Fitting a nanobody to a DUF559 domain

The chemical problem on this bacterial DUF559 domain-containing protein is a mixed surface. Its helices, strands and loops put nonpolar side chains close to charged ones, so a binder has to cover hydrophobic patches without burying a charge that has no partner.

The target sequence is: MSTERPRALRKNPTEAERSLWKHLRLRQLEGEKLRRQQPLGRYVVDFVCLEKRLIVELDGGQHAEQVASDAERTAWLESQGFRVVRFWNHHVLNDIEAVKEAIRDALLRR

The starting nanobody is: EVQLVESGGGVVQPGGSLRLSCVASRIIFSLYEWAWYRQTPGNQRDWLATITAGGAAGYADSVKGRFTVSRDNAKNTVYLQMNSLRPEDTALYYCRDQGLGYWGQGTLVTVSS

Predicted complex (target, then binder):
């Protein structure tokens, strides 16, 4: 197994994912139901509110190749009627209140 | 309400350079990815470049090596440096907040001899 190859263990929640989930679960944010690790087409999204069609993705990557593939992923999800907001793991871990407010604002739009 | 204002467009000769700016207000600029798109009449907006909150940048093949996206969080501004411009780069250029999905009104770039 290559050390660079994805494994099932890469699907385990990161620290940032676990931290954000503590604030999203149980309808804590605007009474909206968010789900985690939701399959949508060929992708598994970090968090989604199906009723508001809002996807929240967390980003730890710093590579140019990942930026372009994220753009393709976002374009496809938007073509399916979803909005995609992406936050850097750093901000989730170090400024959770700003991230929560941004998600709240996105949920209240439409 | 969030406002995005593009500027820096104009008329240049082929091979020339321009720097576009997009100033954002009423948004926490540093949290979001920012992107540049362009549009010609009758076509969809084409993605050109994205800069992440962490500072990583990615580009469409059509502009890679010629265009550079950057951000200045202190000024709530995202930039697009465009070098080696070609007539096919003529378009209306938009910035976009990739988180909340806001668009600017665009700035026109014309590359002609």
């Amino acid at each position: 197994m290559s050390t660079e190859r994805p494994r099932a263990l890469r699907k385990n929640p990161t620290e940032a994912e676990r931290s954000l989930w503590k604030h999203l679960r149980l309808r804590q944010l605007e009474g909206e139901k968010l789900r985690r690790q939701q399959p949508l087409g060929r992708y598994v999204v970090d968090f989604v509110c199906l009723e508001k069609r809002l996807i929240v993705e967390l980003d730890g990557g710093q590579h140019a190749e990942q930026v372009a593939s994220d753009a393709e992923r976002t374009a496809w999800l938007e073509s399916q009627g979803f909005r995609v907001v992406r936050f850097w793991n750093h901000h989730v871990l170090n400024d959770i209140e700003a991230v929560k407010e941004a998600i709240r604002d996105a949920l209240l739009r439409r | 309400e969030v406002q995005l204002v593009e500027s820096g467009g104009g008329v240049v000769q082929p091979g020339g350079s321009l720097r576009l700016s997009c100033v954002a207000s009423r948004i926490i600029f540093s949290l979001y990815e920012w992107a540049w798109y362009r549009q010609t009449p009758g076509n969809q907006r084409d993605w050109l470049a994205t800069i992440t909150a962490g500072g990583a940048a990615g580009y469409a093949d059509s502009v890679k090596g010629r265009f550079t996206v950057s951000r200045d969080n202190a000024k709530n501004t995202v930039y697009l440096q465009m070098n080696s411009l070609r007539p096919e780069d003529t378009a209306l250029y938009y910035c976009r907040d990739q988180g909340l999905g806001y668009w600017g009104q665009g700035t026109l770039v014309t590359v002609s001899s």

Computation supplies every structure here, and every judgment of whether binding rises, falls or holds; nothing is measured. Residues are numbered sequentially along each chain, not by an antibody scheme. Mutations are always in the binder, and each mutant is built on the current lead, initially the starting nanobody.

We begin in CDR2 with Ala53Ile and Ala57Val. Ala53 rests on the target's Trp88, while Ala57 grazes its Ala64 and Val67. Predicted binding is greatly weakened relative to the lead. The complex has no reliable pose, so there are no new contacts to read, though branched side chains may be too bulky for these positions.

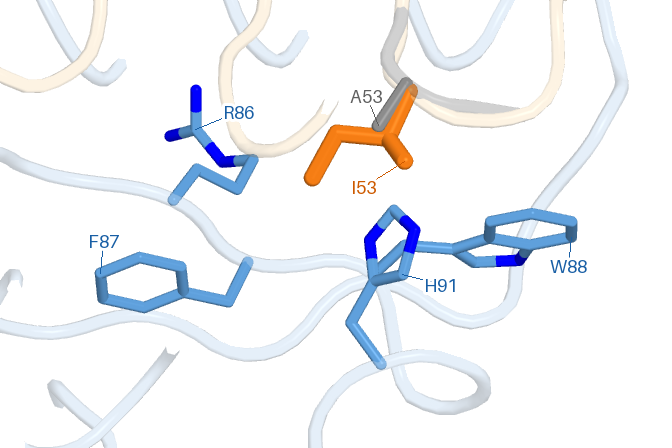
Ala53Ile, laid onto the starting pose, near target Arg86, Phe87, Trp88 and His91, with the old side chain gray, the new one orange and target residues blue. Each close-up shows one of several predicted models, with close polar atoms joined by dashes; a bond that most other predictions lack is treated as absent in the text.

In CDR1, Ser30Tyr comes with Glu33Tyr. Ser30 only brushes the target's His91, and Glu33 lies against its Arg86 in a salt bridge. This binder is a stronger predicted hit and becomes the current lead, with both tyrosines carried forward. Tyr30 packs against His91 and hydrogen-bonds to target Asp95; Tyr33 covers target Arg86 and Asp59 and hydrogen-bonds to the latter. Binder Ile28 and Leu31 also reach target Glu101 and Val99, respectively. Rings that bury surface while offering a hydroxyl to a carboxylate apparently outweigh the lost salt bridge, though the credit cannot be divided.

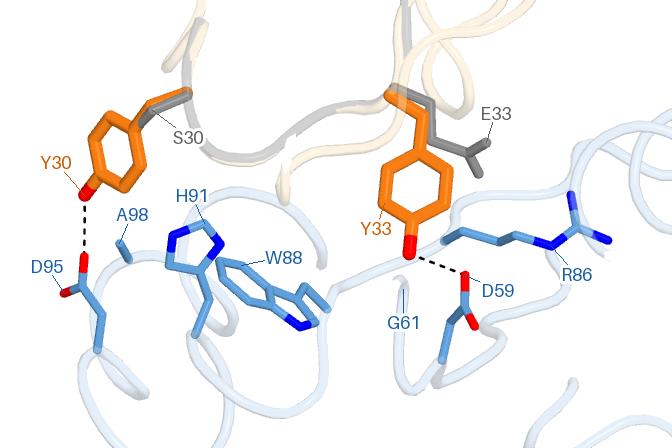
Ser30Tyr and Glu33Tyr with target Asp59, Arg86, His91 and Asp95.

Leu31Pro is paired with Gln98Ile. Leu31 sits on the target's His91, Ala98 and Val99, whereas Gln98 in CDR3 skims its Thr74 and the strand from Val84 to Arg86. Modelled binding is far worse than the lead's. Pro31 holds no steady contact, Ile98 hardly meets the target, and the pose shifts, pulling Tyr30 off its partners. Proline probably cannot fill the space that leucine occupies.

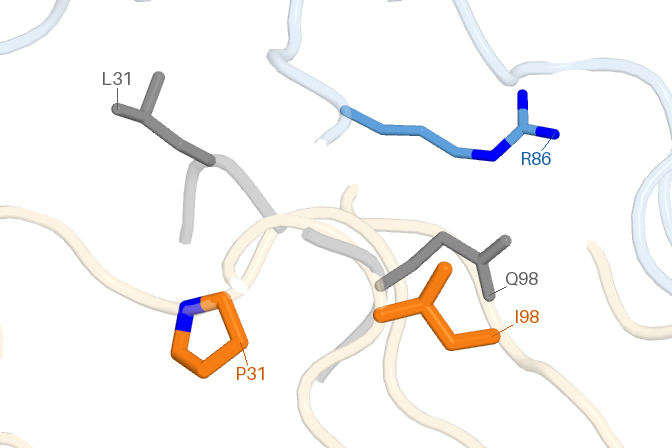
Leu31Pro and Gln98Ile near target Arg86, with the old binder laid onto the new pose.

Leu31Phe and Ala57Met change that same leucine and the alanine at the edge of target Ala64 and Val67. With these in place, the binder is predicted to underperform the lead badly. Phe31 keeps leucine's partners and adds target Phe87, while Met57 stays peripheral. But Tyr30 loses its hydrogen bond and Leu100 leaves target Ala106, suggesting that the added bulk disturbs the fit elsewhere.

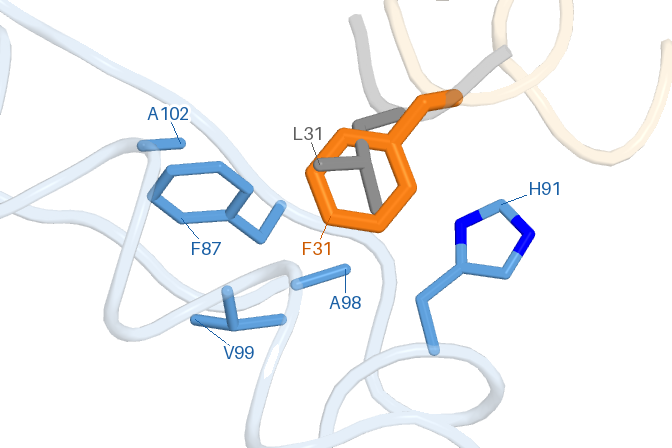
Leu31Phe among target Phe87, His91, Ala98, Val99 and Ala102.

Leu31Gln puts an amide on the patch around target Ala98 and Val99, and Gly58Glu replaces a glycine that grazes target Ala64 and Val67. In this model, the pair leaves the binder much worse at binding. Neither new side chain packs properly. The pose moves, giving binder Arg26 a salt bridge to target Asp95 but separating Tyr33 from Asp59. Polar groups are likely a poor match for these largely nonpolar spots.

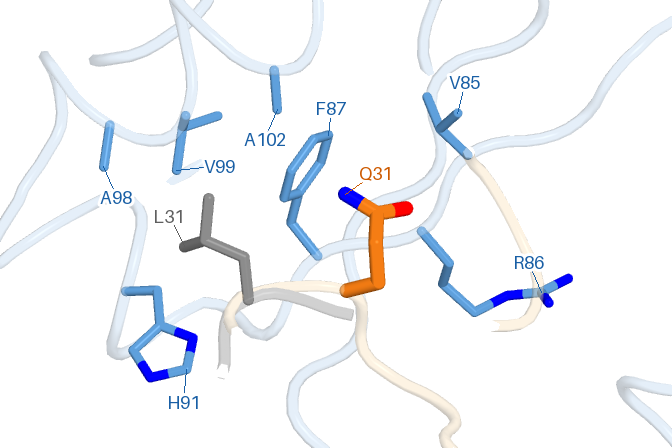
Leu31Gln with target Val85, Arg86, Phe87, Ala98 and Ala102.

Ala57Gln is combined with Gly99Met. Ala57 has only glancing contact with target Ala64 and Val67, as does Gly99 with target Arg83 through Val85. Honestly, the prediction looks like a step backward. Met99 packs against target Val85 and Phe87, and Gln57 gains nothing. The contacts do not explain the decline.

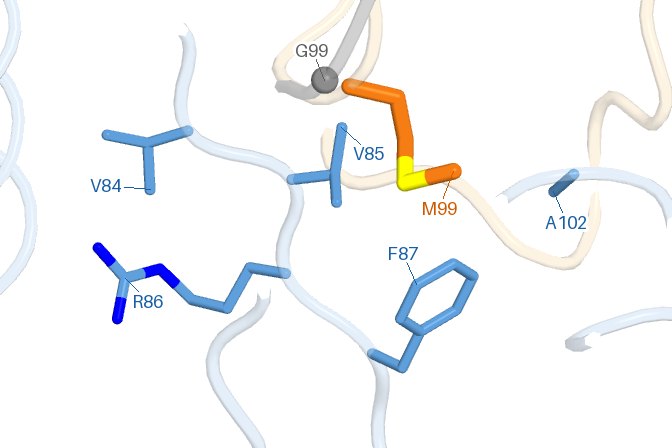
Gly99Met beside target Val84, Val85, Arg86 and Phe87.

Gly54Tyr and Gly99Asp replace two lightly engaged glycines, one beside target Gly61 and Trp88, the other beside the Val85 strand. The computed binding call is essentially unchanged, and the lead stays. Tyr54 packs against target Asp59, Gly61, Gln62 and Trp88, hydrogen-bonding to Asp59 and the Gln62 backbone. Asp99 rests on Val85 and makes a salt bridge and a backbone hydrogen bond with target Arg86. Ala53, however, loses Trp88. That loss and the cost of stripping water from polar groups may cancel the gains.

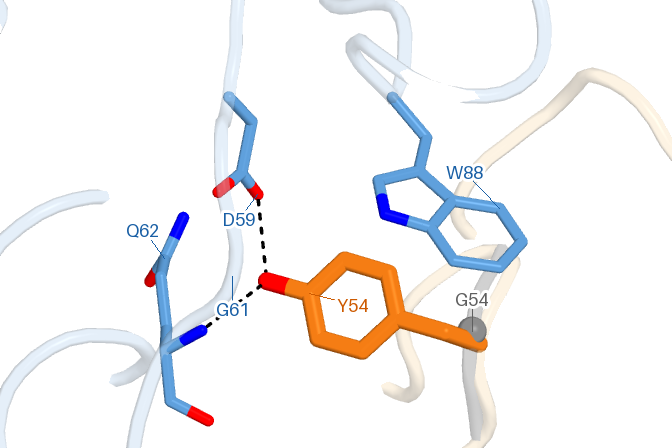
Gly54Tyr with target Asp59, Gly61, Gln62 and Trp88.

Ala53Phe and Ala56Phe enlarge the alanine on target Trp88 and another that now only skirts target Gly61 through His63 and Val67. The result is a far weaker predicted hit. Phe53 spreads over target Arg86, Phe87 and Trp88, and Phe56 meets Gln62, but Tyr33 no longer packs against Asp59. A large group at binder position 53 may crowd that tyrosine.

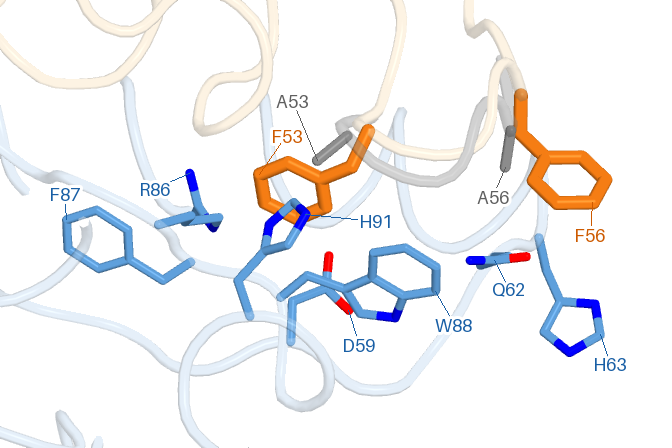
Ala53Phe and Ala56Phe with target Asp59, Gln62, Arg86, Phe87 and Trp88.

Next come Thr52Ile and Gly54Val. Thr52 hydrogen-bonds to the backbone of target Gly61, and Gly54 lies just off Gly61 and Trp88. Binding is computed to be worse than the lead's. Ile52 packs against target Val67 and Val54 against Trp88, but isoleucine has no hydroxyl, and the new packing may not repay the lost hydrogen bond.

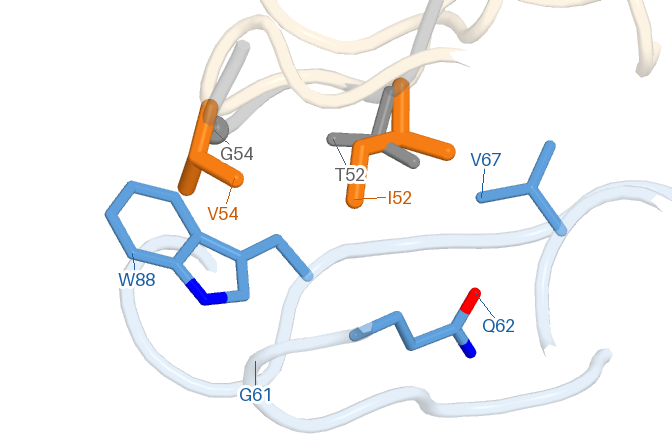
Thr52Ile and Gly54Val near target Gly61, Gln62, Val67 and Trp88.

In CDR3, Gly99Tyr goes with Tyr102Ala. The glycine skims the target's Val85 strand, and Tyr102 lies against its Arg109. This binder is expected to fall short of the lead. Tyr99 rests on Val85, while Ala102 loses steady contact and binder Leu100 takes up packing on Arg109. An aromatic face suits arginine's flat guanidinium group, so removing it is a plausible cost.

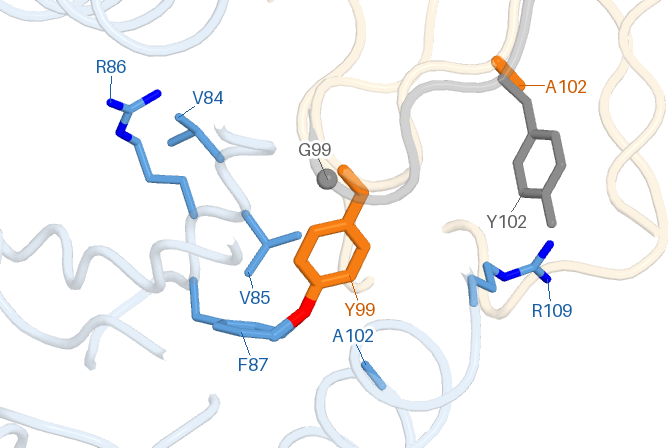
Gly99Tyr and Tyr102Ala with target Val85, Phe87 and Arg109.

Leu31Lys and Gly54Arg put positive charges in place of the leucine on target His91, Ala98 and Val99 and the glycine near target Trp88. The model leaves this binder far poorer at binding. Lys31 keeps His91 and pairs with target Asp95, and Arg54 lies on Trp88, but the pose shifts and Tyr30 loses both His91 and Asp95. The salt bridge seems a poor exchange for the hydrophobic fit.

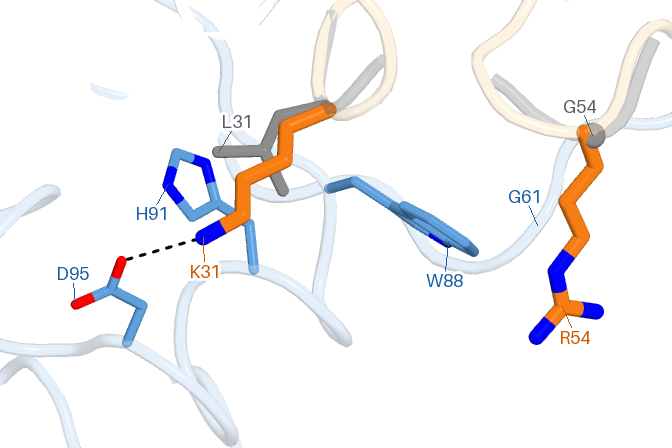
Leu31Lys and Gly54Arg near target Gly61, Trp88, His91 and Asp95, with the old binder laid onto the new pose.

Ala53Met and Gly99Ser revisit the alanine against target Trp88 and the glycine beside target Val85. The prediction is a large step backward. Met53 reaches target Phe87 as well as Trp88, and Ser99 settles on Val85, yet Tyr33 stops packing against Asp59 and the binder's framework Trp47 leaves target Ala68 and Ala71. As with isoleucine and phenylalanine, position 53 appears to lack room for more bulk.

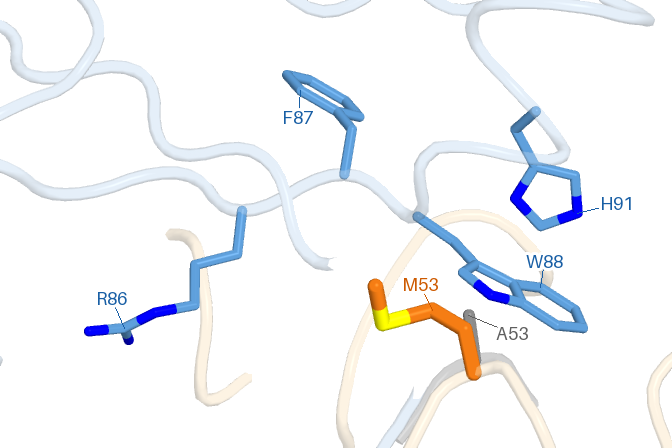
Ala53Met against target Arg86, Phe87, Trp88 and His91.

Tyr33Asp is tested with Thr50Met. Tyr33 spans target Asp59 and Arg86, and Thr50 contacts target Val67. Predicted binding is weakened relative to the lead. Met50 retains Val67, but Asp33 hardly reaches Arg86 and gives up Asp59. Aspartate is probably too short to replace the ring, and its charge is unwelcome near another carboxylate.

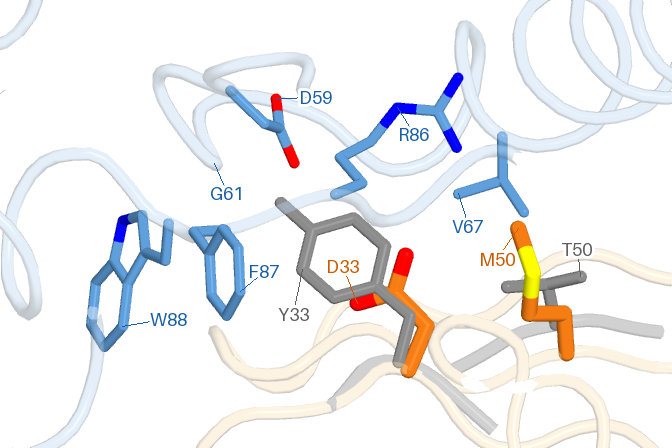
Tyr33Asp and Thr50Met with target Asp59, Val67 and Arg86.

Tyr30Arg and Arg96Glu alter the tyrosine that engages target His91 and Asp95 and the arginine salt-bridged to target Glu78. The mutant comes out a weaker hit in the prediction. Arg30 pairs with Asp95 but does not pack against His91, while Glu96 puts negative charge next to Glu78. Turning an attraction into a repulsion is a likely contributor.

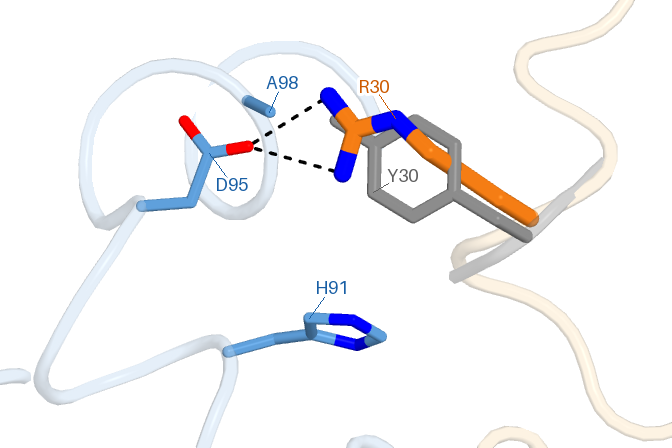
Tyr30Arg beside target His91, Asp95 and Ala98.

Ala56Val and Gln98Met change two loosely engaged residues, the first near target Gly61 through His63, the second near target Thr74 and Val84 through Arg86. Modelled binding is better than the lead's, so this mutant takes over and both mutations are carried forward. Val56 packs against target Gln62 and His63, Met98 still only skims the surface, and binder Tyr32 gains target Ala102. Valine plausibly fills a small gap, although methionine could be helping indirectly.

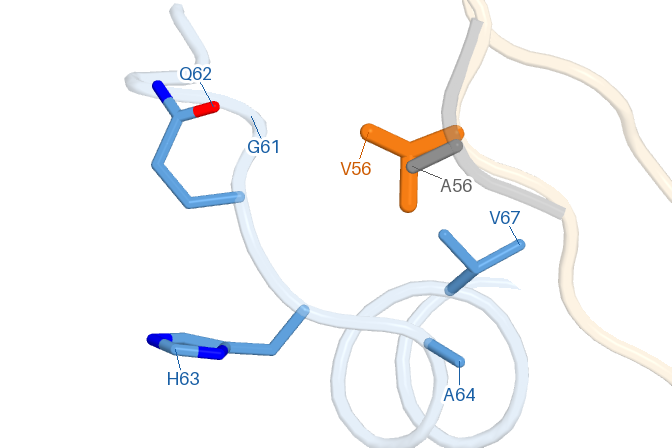
Ala56Val with target Gly61, Gln62, His63, Ala64 and Val67.

Val56Leu is joined by Leu100Gly. Val56 sits on target Gln62 and His63; Leu100 packs against target Asp105 and Ala106 and makes a backbone hydrogen bond to Arg109. The binder is predicted to underperform the new lead. Leu56 extends to target Gly61 and Ala64, but Gly100 scarcely meets Arg109, and Tyr32 loses target Ala102. Giving up CDR3's hold on that helix probably costs more than any gain in CDR2.

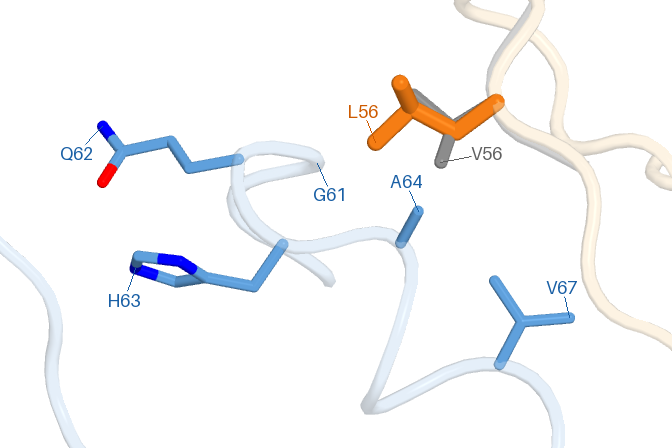
Val56Leu with target Gly61, Gln62, His63 and Ala64.

Gly58Glu returns, this time with Tyr102Pro. Gly58 is close to target Ala64 and Val67, and Tyr102 covers target Arg109. In this model, binding becomes much worse. Glu58 presses on target Ala64, Val67 and Ala68, Val56 slides from Gln62 and His63 to Ala64, and Pro102 has no steady contact. A carboxylate against a nonpolar helix face and the missing aromatic ring could both be responsible.

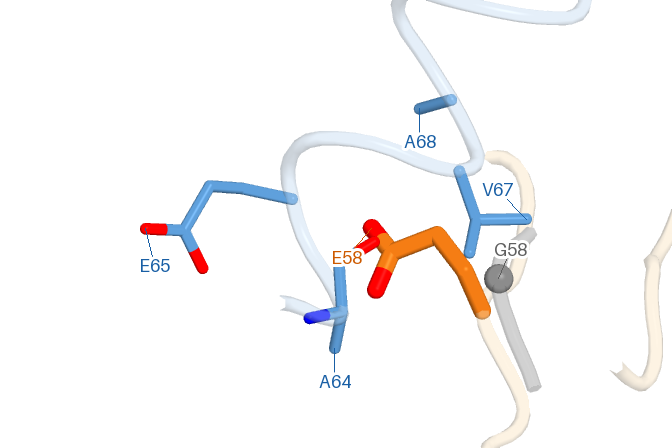
Gly58Glu against target Ala64, Glu65, Val67 and Ala68.

Leu31Arg is paired with Tyr59Phe. In this lead, Leu31 nestles among target Phe87, His91, Ala98 and Val99, while Tyr59 just grazes target Ala68. This looks like a long step backward in predicted binding. Neither new residue keeps a steady contact, Tyr30 loses its bond to Asp95, and Tyr32 leaves target Val85 and Ala102. Arginine presumably cannot settle into the hydrophobic patch, and its CDR1 neighbours suffer with it.

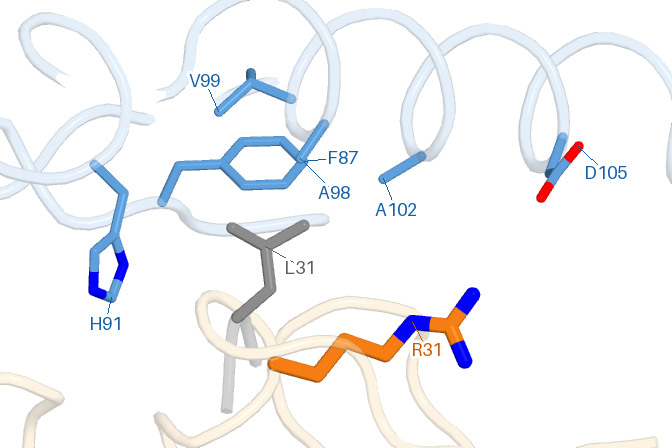
Leu31Arg near target Phe87, His91, Ala98, Val99 and Ala102.

The best design overall carries Ser30Tyr, Glu33Tyr, Ala56Val and Gln98Met. It is predicted to bind far better than the starting nanobody, and its interface is modelled with confidence.

Its sequence is: EVQLVESGGGVVQPGGSLRLSCVASRIIFYLYYWAWYRQTPGNQRDWLATITAGGVAGYADSVKGRFTVSRDNAKNTVYLQMNSLRPEDTALYYCRDMGLGYWGQGTLVTVSS

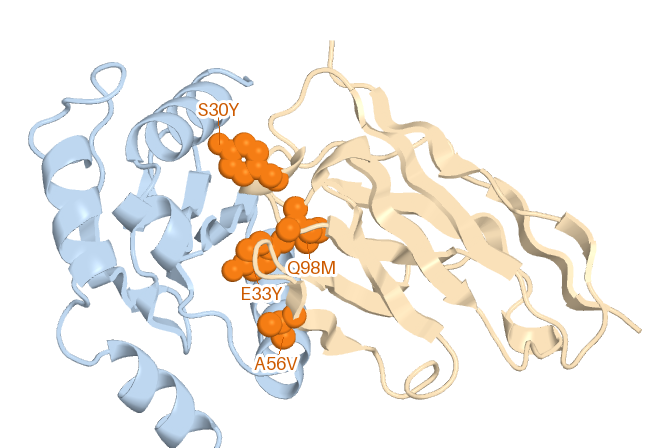
The whole final complex, with the target pale blue, the binder pale orange and the side chains that differ from the start as orange spheres.

Because the mutations came in pairs, preferences at single positions are inferences. The predictions favor a CDR1 with leucine at 31 on the target's Phe87, His91, Ala98 and Val99, and Tyr32 on its Val85 and Ala102. On either side, tyrosines at 30 and 33 combine packing with hydrogen bonds to target Asp95 and Asp59. In CDR2 they favor modest side chains: alanine at 53 against target Trp88, valine at 56 against target Gln62 and His63, and threonine at 52 for its hydrogen-bonding hydroxyl. Binder Trp47 and Thr50 cover the target helix bearing Val67, Ala68 and Ala71. In CDR3 they favor a positive charge at 96 facing target Glu78, leucine at 100 against target Asp105 and Ala106, and an aromatic ring at 102 on target Arg109.

They argue against replacing Leu31 with anything bulkier, polar, charged or rigid, against enlarging Ala53 or Ala57, and against glutamate at binder positions 58 or 96. No mutant that fills out Gly54 or Gly99 improves the prediction. On this target, new contacts seem worthwhile only when the existing ones stay seated.